# Editing a nanobody against a DUF4333 domain-containing protein from Actinomycetes

Target, the DUF4333 domain-containing protein: MSADSLEDQLADALEKDVGQRPDKVECSGDLEGEVGAEQRCSLTAGPDELGVDVTVTEVDGTDVDFDYVVDQMP

Starting nanobody, numbered sequentially along its chain: QVQLQESGGGLVQAGGSLRLSCAASGTTLRFYAVGWYRQAPGKEREFVAAIGANGNTDYADSVKGRFTISRDNAKNTVYLQMNSLKPEDTAVYYCAVSRYSRSGPSEPEYWGQGTQVTVSS

Predicted complex (target, then binder):
Amino acid sequence: MSADSLEDQLADALEKDVGQRPDKVECSGDLEGEVGAEQRCSLTAGPDELGVDVTVTEVDGTDVDFDYVVDQMP
Amino acid sequence: QVQLQESGGGLVQAGGSLRLSCAASGTTLRFYAVGWYRQAPGKEREFVAAIGANGNTDYADSVKGRFTISRDNAKNTVYLQMNSLKPEDTAVYYCAVSRYSRSGPSEPEYWGQGTQVTVSS
């Protein structure tokens, strides 16, 4: 999964899960399509900038499911 | 500096109700899980209720059906509505914030100062 695709999918997941799409999501690189693969991203929402760790939880053909953990509060 | 401020505690007779509030400053709560914990004198701190960033709730068995946790992201505040209060509910109540993941909240990382709830018989 490319960094650009991951950024879009993480933004979609955040919007769906928490009811607000971040202003910006930036990921450090691609996310490998392999369970346990990790990527570091950040989100911007208003004055807040928060780190996010992404981990692949399931791969089903071309579909990659991931979990994310928002960093500790600043 | 992130700060959590509990309010709404007090003295109430058994069978009564209180609503606790946990307001955050210095950051948004929207992307985090928030929970309520309580500690009675001479006891360990125990879980009461939690609400995830996605709105999913969880409750200790001892409070199910009596307590309701909710969040108002526009006010950056989480509430605990406590109904049918019992003397056994007497404790200092703390709100706490956890990192949020899609599989559930992690251990609490920030704690408020606590608010006293006293239920008289």

Every structure and effect on binding described here was computed, not measured.

## 1. Candidate Y32L

For predicted binding to the target, Y32L was highly beneficial. The starting nanobody had no reliable binding pose, whereas this candidate docked with Leu32, in CDR1, against the target's Leu50, Val70 and Asp71. A compact, branched hydrocarbon probably suited this partly hydrophobic surface better than a large, hydroxyl-tipped ring. The candidate became the current lead.

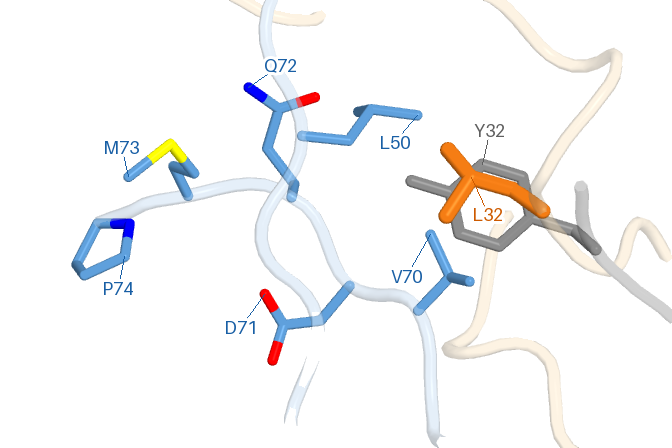
Y32L near target Leu50, Val70 and Asp71, with the old side chain in gray, the new one in orange and target residues in blue. Each close-up shows one of several predicted models, with close polar atoms joined by dashes; the text goes by what most predictions agree on, which may be fewer bonds.

## 2. Candidate A53K, R102L

Following A53K and R102L, the target was predicted to be bound far worse than by the current lead. In the lead, Ala53 of CDR2 rested on target Val18, while Arg102 of CDR3 touched target Tyr68 and formed a salt bridge with target Asp17. The candidate had no dependable pose. Crowding by lysine or loss of the charge pair could have been responsible, and both edits were dropped.

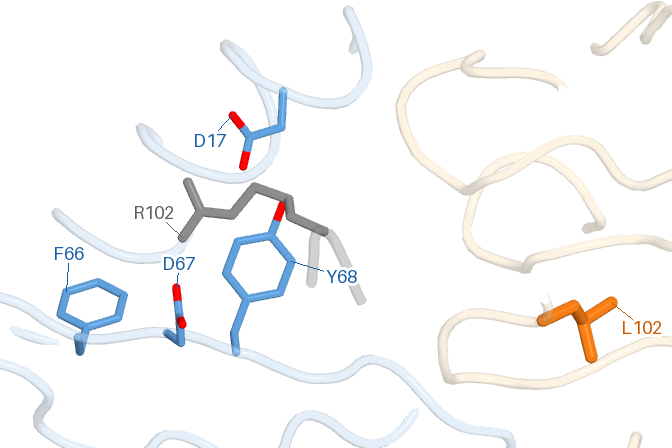
R102L laid onto the earlier pose, near target Asp17, Asp67 and Tyr68.

## 3. Candidate Y100W, S106Y

When it came to Y100W and S106Y, both in CDR3, modelled binding got better. Trp100 kept tyrosine's contact with target Tyr68 and its backbone hydrogen bond to target Val70, but packed against target Val18 in place of Val70. Neither Ser106 nor Tyr106 touched the target consistently. Nearby, Ser101 gained contact with target Val69, and Arg102 hydrogen-bonded to the backbone of target Phe66.

The larger indole may have bridged the target's helix and strand more fully, although neither edit was tested alone. Both were carried forward in the new lead.

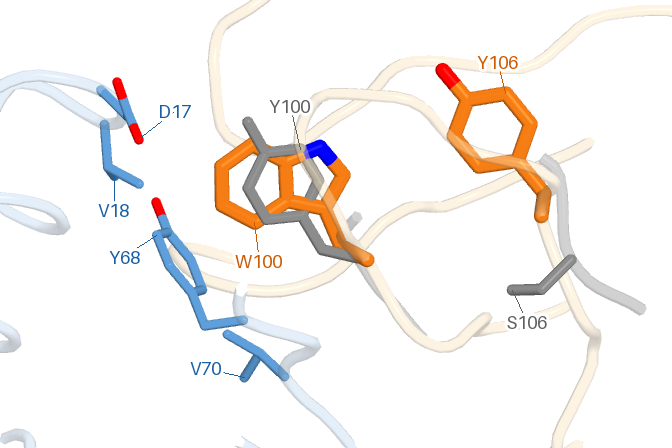
Y100W and S106Y, with target Asp17, Val18, Tyr68 and Val70.

## 4. Candidate L32M

Predicted binding by the L32M variant trailed that of the current lead. Methionine touched the same target residues as leucine: Leu50, Val70 and Asp71. Elsewhere, Tyr106 reached target Val69, while Arg102 lost its hydrogen bond to the target's backbone. These contacts did not clearly explain the decline, though a more flexible chain may have fitted less snugly. Leu32 stayed.

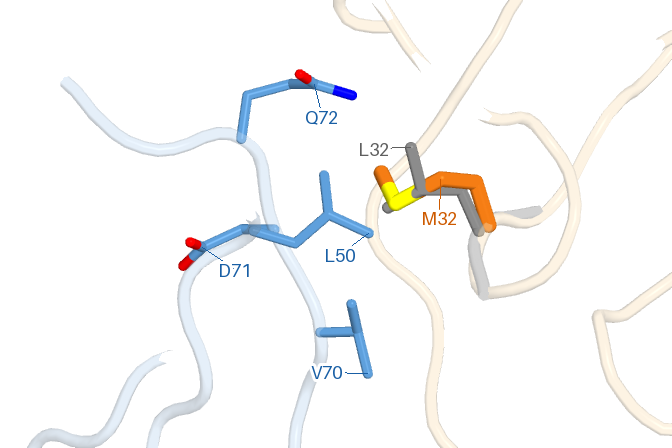
L32M beside target Leu50, Val70 and Asp71.

## 5. Candidate L32G, R102T

Together, L32G and R102T were likely a setback. Lacking a side chain, Gly32 gave up leucine's packing and only grazed target Gln72. Thr102 still touched target Asp17 but lost arginine's other interactions, including salt bridges to target Asp17 and Asp67. Either loss could have mattered, and neither edit was kept.

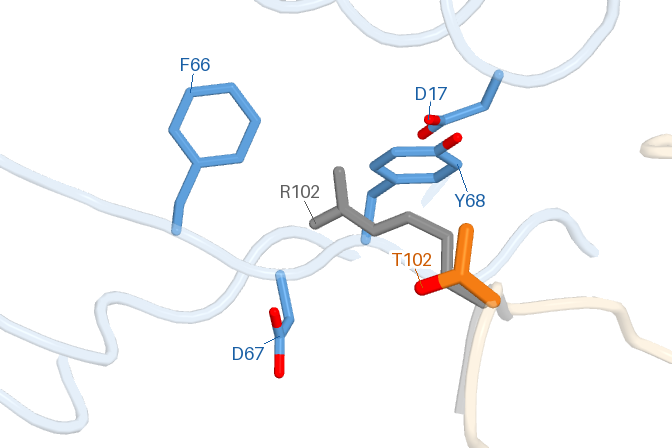
R102T near target Asp17, Phe66, Asp67 and Tyr68.

## 6. Candidate A53R, S101M

The variant with A53R and S101M showed a large predicted affinity loss. In the lead, the small Ala53 and Ser101 lay against target Val18 and Val69, respectively. With both enlarged, no convincing pose emerged. Position 53 may have had little room, but as with lysine earlier, a second edit clouded that reading. The lead was unchanged.

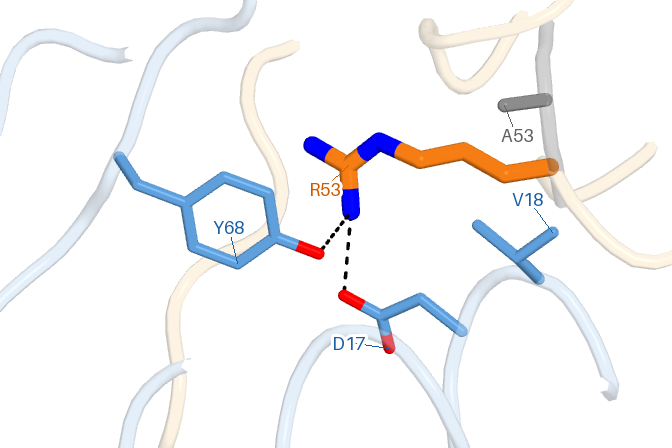
A53R with target Asp17, Val18 and Tyr68.

## 7. Candidate R99N

For predicted binding, R99N was very harmful. Arg99 in CDR3 had lain against target Val69 and Asp71, whereas Asn99 merely brushed target Gln72 in a shifted pose. Arginine's long chain, and perhaps its positive charge on this acidic target, appeared to help hold the loop in place. Arg99 was retained.

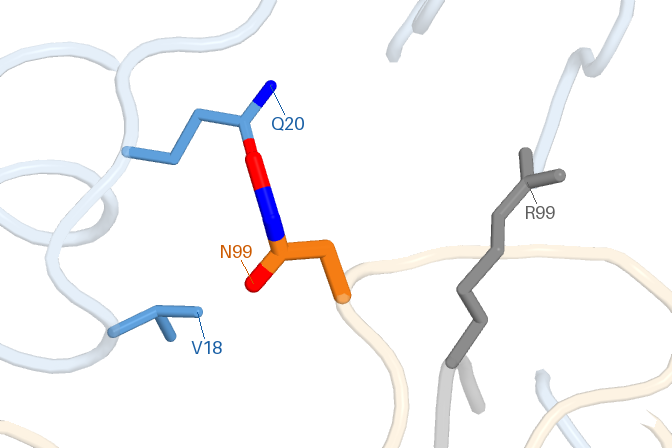
R99N with the old binder laid onto the new pose, alongside target Val18 and Gln20.

## 8. Candidate L32Q

Following L32Q, the target was expected to be bound worse than by the current lead. Gln32 hydrogen-bonded to target Gln72 and to the backbone of target Val70 and Asp71, but lost leucine's packing on those last two residues and Leu50. Arg102 also lost its salt bridge to target Asp67. Polar groups shed water to bind, so the new hydrogen bonds may not have repaid the lost hydrophobic contact. The edit was discarded.

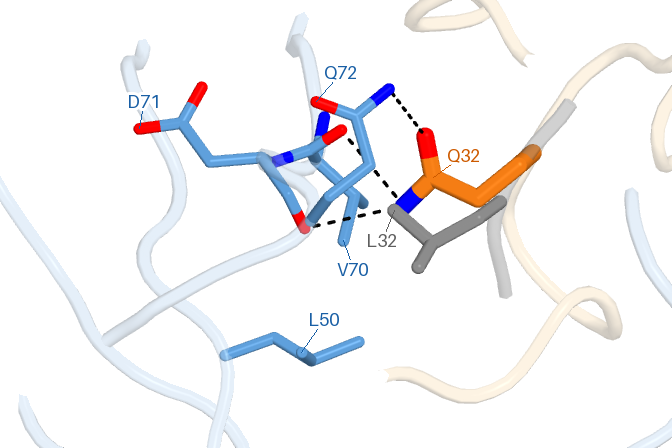
L32Q among target Leu50, Val70, Asp71 and Gln72.

## 9. Candidate L32Y, V34T

With L32Y and V34T, predicted binding got much worse. The restored Tyr32 touched target Val70 and Met73 but missed Leu50 and Asp71. The binder's Phe31 lost target Pro22, and its Trp100 lost target Val18. Position 34 made no lasting target contact as either residue. Tyrosine was the likelier cause given the first candidate, though an effect of Thr34 on the fold remained possible. The lead stood.

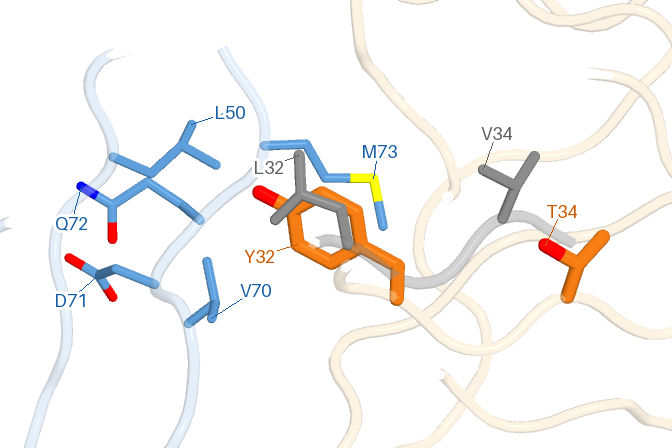
L32Y and V34T, with target Leu50, Val70, Asp71 and Met73.

## 10. Candidate T27K, F31V

Modelled binding by the T27K, F31V variant fell far behind that of the current lead. In the lead's CDR1, Thr27 hydrogen-bonded to target Gln72, and Phe31 nestled among target Leu14, Val18, Pro22, Leu43, Ala45 and Leu50. The candidate yielded no trustworthy pose. Valine was probably too small for that hydrophobic pocket, although T27K may have contributed. Both edits were dropped.

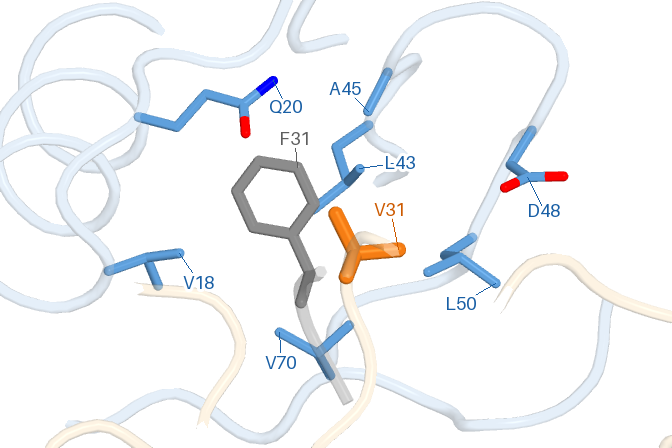
F31V with target Val18, Leu43, Ala45 and Leu50.

## 11. Candidate E109L

E109L was likely a wash. Glu109 in CDR3 had hydrogen-bonded to the backbone of target Gln72 while sitting near the like charge of target Asp71. Leu109 made only glancing contact with either, and the backbone of Thr28 gained a hydrogen bond to target Asp48. Relief from repulsion may have offset the lost bond. The lead kept Glu109.

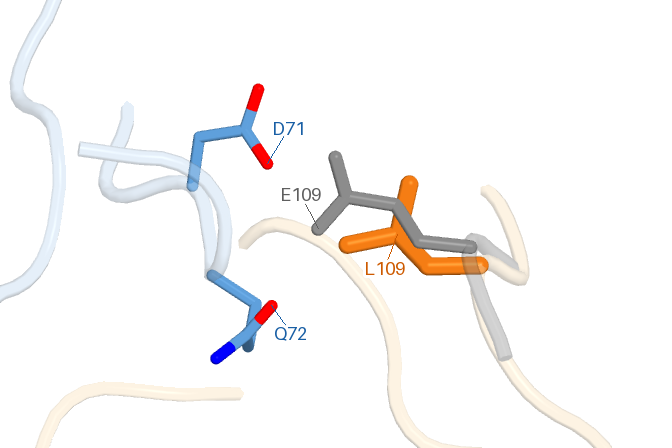
E109L next to target Asp71 and Gln72.

## 12. Candidate F31V, S101D

Combining F31V with S101D gave a large loss of predicted affinity. The nanobody adopted a different pose, with Val31 out of the pocket and against target Tyr68. Asp101 left serine's partner, target Val69, and scarcely reached target Asp48. An underfilled pocket and an added negative charge facing an acidic target were both plausible causes. Neither edit advanced.

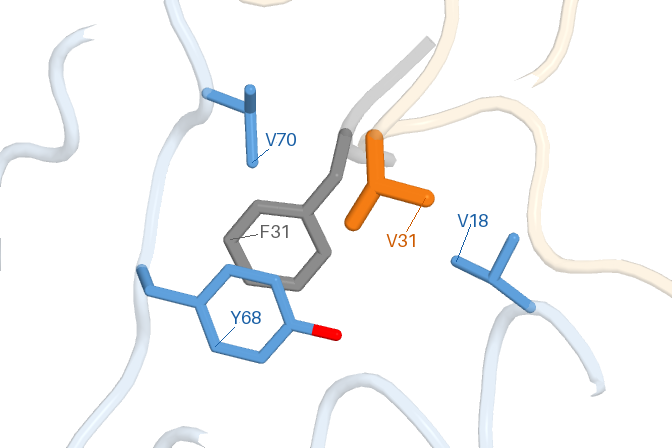
F31V with the old binder laid onto the new pose, near target Val18, Tyr68 and Val70.

## 13. Candidate F31N, W100I

For binding to the target, F31N and W100I were predicted to be severely harmful. Phe31 and Trp100 had both packed on target Val18, with Phe31 also filling the pocket and Trp100 reaching target Tyr68. Without these rings, no credible pose was found. Polar asparagine and smaller isoleucine presumably covered too little hydrophobic surface, though their effects could not be separated. Both aromatics stayed.

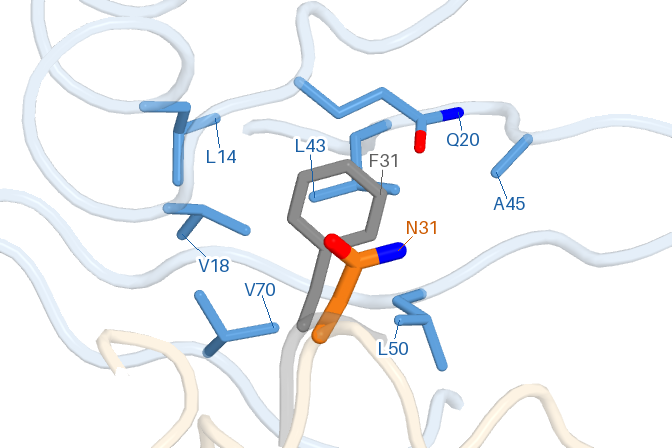
F31N laid onto the earlier pose, among target Leu14, Val18, Leu43 and Leu50.

## 14. Candidate Y110H

Following Y110H, the target was predicted to be bound about as well as by the current lead. Like tyrosine, His110 in CDR3 lay against target Gln72, and it added a hydrogen bond to that residue. Either ring seemed adequate beside this polar side chain, with the extra bond bringing no clear benefit. Tyr110 remained.

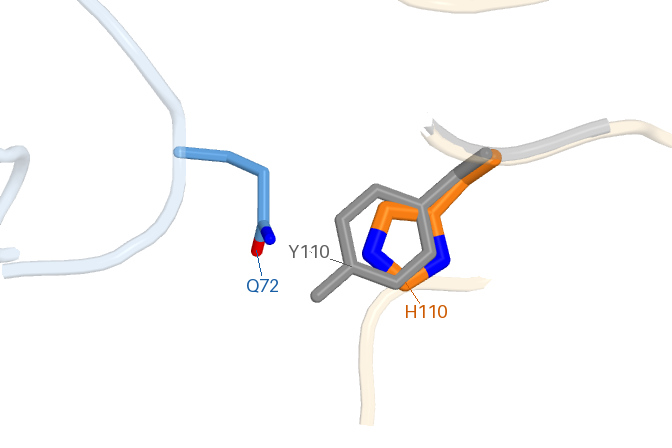
Y110H beside target Gln72.

## 15. Candidate R102W

When it came to R102W, modelled binding got far worse. Arg102 had paired with target Asp17 and Asp67, touched target Tyr68 and hydrogen-bonded to the backbone of target Phe66. With tryptophan, the complex had no reliable pose. This single edit suggested that a bulky, neutral ring was ill suited to the space between two aspartates. The lead kept Arg102.

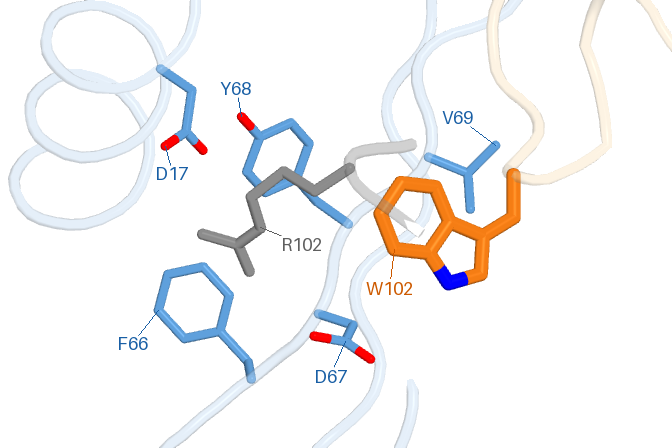
R102W laid onto the earlier pose, near target Asp17, Phe66, Asp67 and Tyr68.

## 16. Candidate L32W, N54W

Predicted binding by the L32W, N54W variant badly trailed that of the current lead. Leu32 had fitted against target Leu50, Val70 and Asp71, while Asn54 in CDR2 only skimmed target Asp17 and Val18. With two tryptophans, no dependable pose emerged. Excess bulk at position 32 would fit the tyrosine results, but Trp54 could also have crowded the target's helix. Neither was adopted.

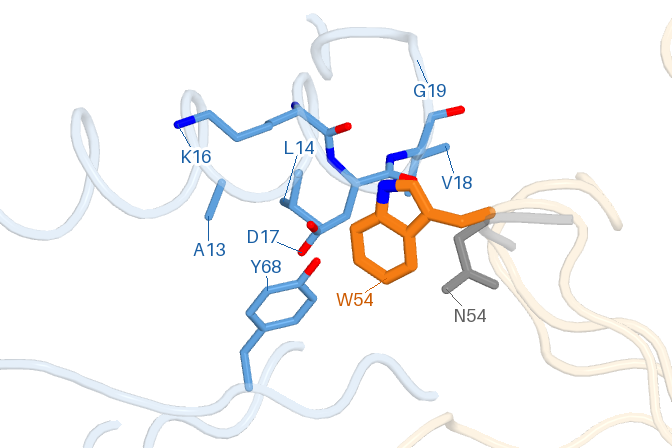
N54W laid onto the earlier pose, near target Lys16, Asp17 and Val18.

## 17. Candidate F31M, R102Y

The pairing of F31M and R102Y was likely a major setback. The pose changed: Met31 sat outside the pocket on target Asp17 and Tyr68, while Tyr102 lay on target Leu50 and Pro74, without arginine's salt bridges. Losing the ring at 31, the charge at 102, or both may have undone the original orientation. The lead was unchanged.

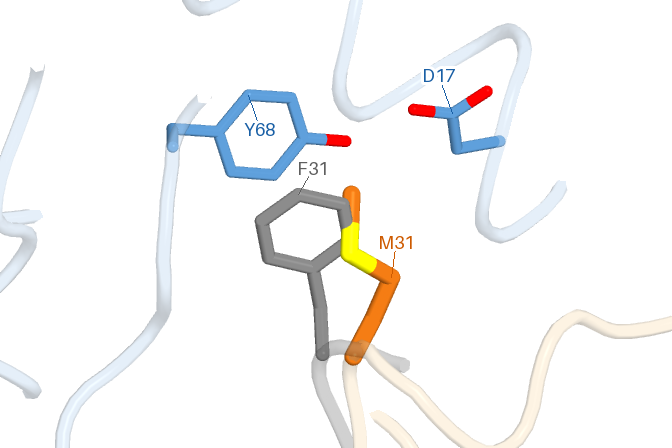
F31M with the old binder laid onto the new pose, near target Asp17 and Tyr68.

## 18. Candidate R102K

Variant R102K showed roughly equal predicted affinity to the current lead. Lys102 preserved the salt bridge to target Asp17, though it lost arginine's contacts with target Phe66, Asp67 and Tyr68. Set against the tryptophan result, this suggested that a slender, positive side chain reaching Asp17 supplied most of what this position needed. Arg102 stayed in the lead.

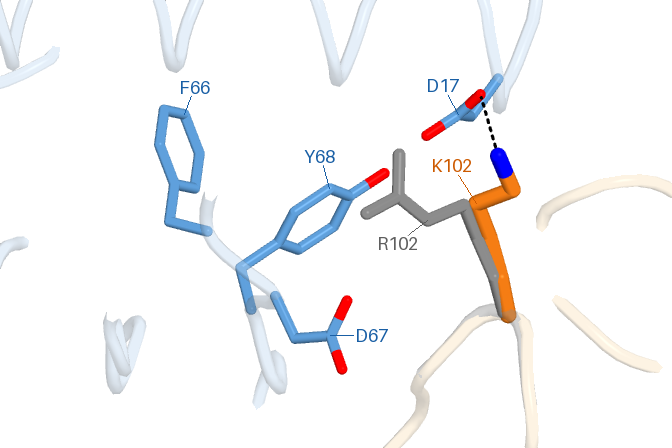
R102K with target Asp17, Phe66, Asp67 and Tyr68.

## 19. Candidate R30A, G52Y

For predicted binding, R30A and G52Y were beneficial. Arg30 in CDR1 had packed against and hydrogen-bonded to target Gln20, whereas Ala30 only brushed that residue and target Val18. Position 52 in CDR2 had no persistent target contact as glycine or tyrosine. Meanwhile, Thr28 traded packing on target Asp48 for a hydrogen bond to it and gained contact with target Ala45, and Tyr106 reached target Val69.

The gain may have been indirect, with the loops settling differently, and could not be assigned to either edit. Both were carried forward.

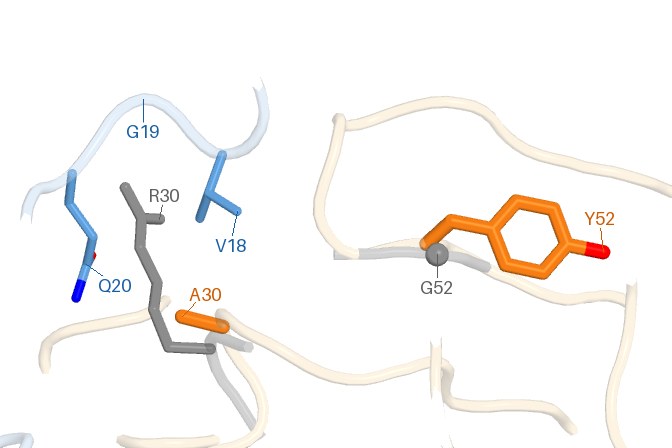
R30A and G52Y, with target Val18, Gly19 and Gln20.

## What the predictions favored

The best design combined R30A, Y32L, G52Y, Y100W and S106Y. It had a confidently modelled interface and was predicted to bind far better than the starting nanobody.

Final sequence: QVQLQESGGGLVQAGGSLRLSCAASGTTLAFLAVGWYRQAPGKEREFVAAIYANGNTDYADSVKGRFTISRDNAKNTVYLQMNSLKPEDTAVYYCAVSRWSRSGPYEPEYWGQGTQVTVSS

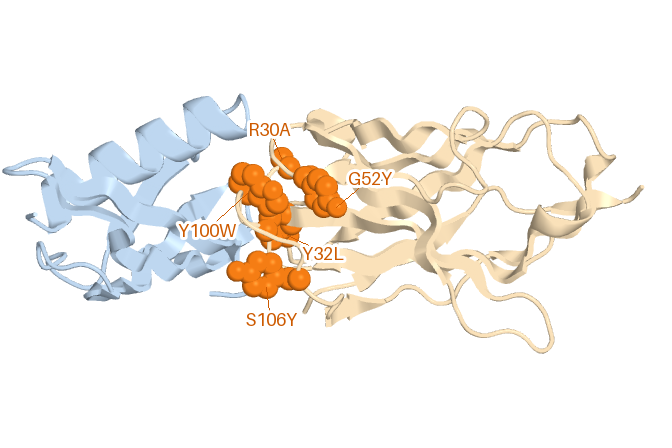
The final complex, with the target in pale blue, the binder in pale orange and side chains that differ from the start as orange spheres.

In CDR1, the predictions favored two hydrophobic anchors. Phe31 occupied the pocket around target Val18, Pro22, Leu43 and Ala45, and every replacement fared much worse, though always alongside a second edit. Position 32 did best with leucine against target Leu50 and Val70, ahead of methionine, glutamine and tyrosine.

In CDR3, they favored the long Arg99 along target Val69 to Asp71, an aromatic at 100 with its backbone bonded to target Val70, and arginine or lysine at 102 facing target Asp17. The tested changes at 109 and 110, near target Gln72, made little difference.

The predictions argued against large rings at 32 or 102, asparagine at 99 and, less certainly, giving up Phe31 or enlarging Ala53 and Ser101. Overall, they favored well-fitted hydrophobic side chains and a well-placed positive charge over additional hydrogen bonds.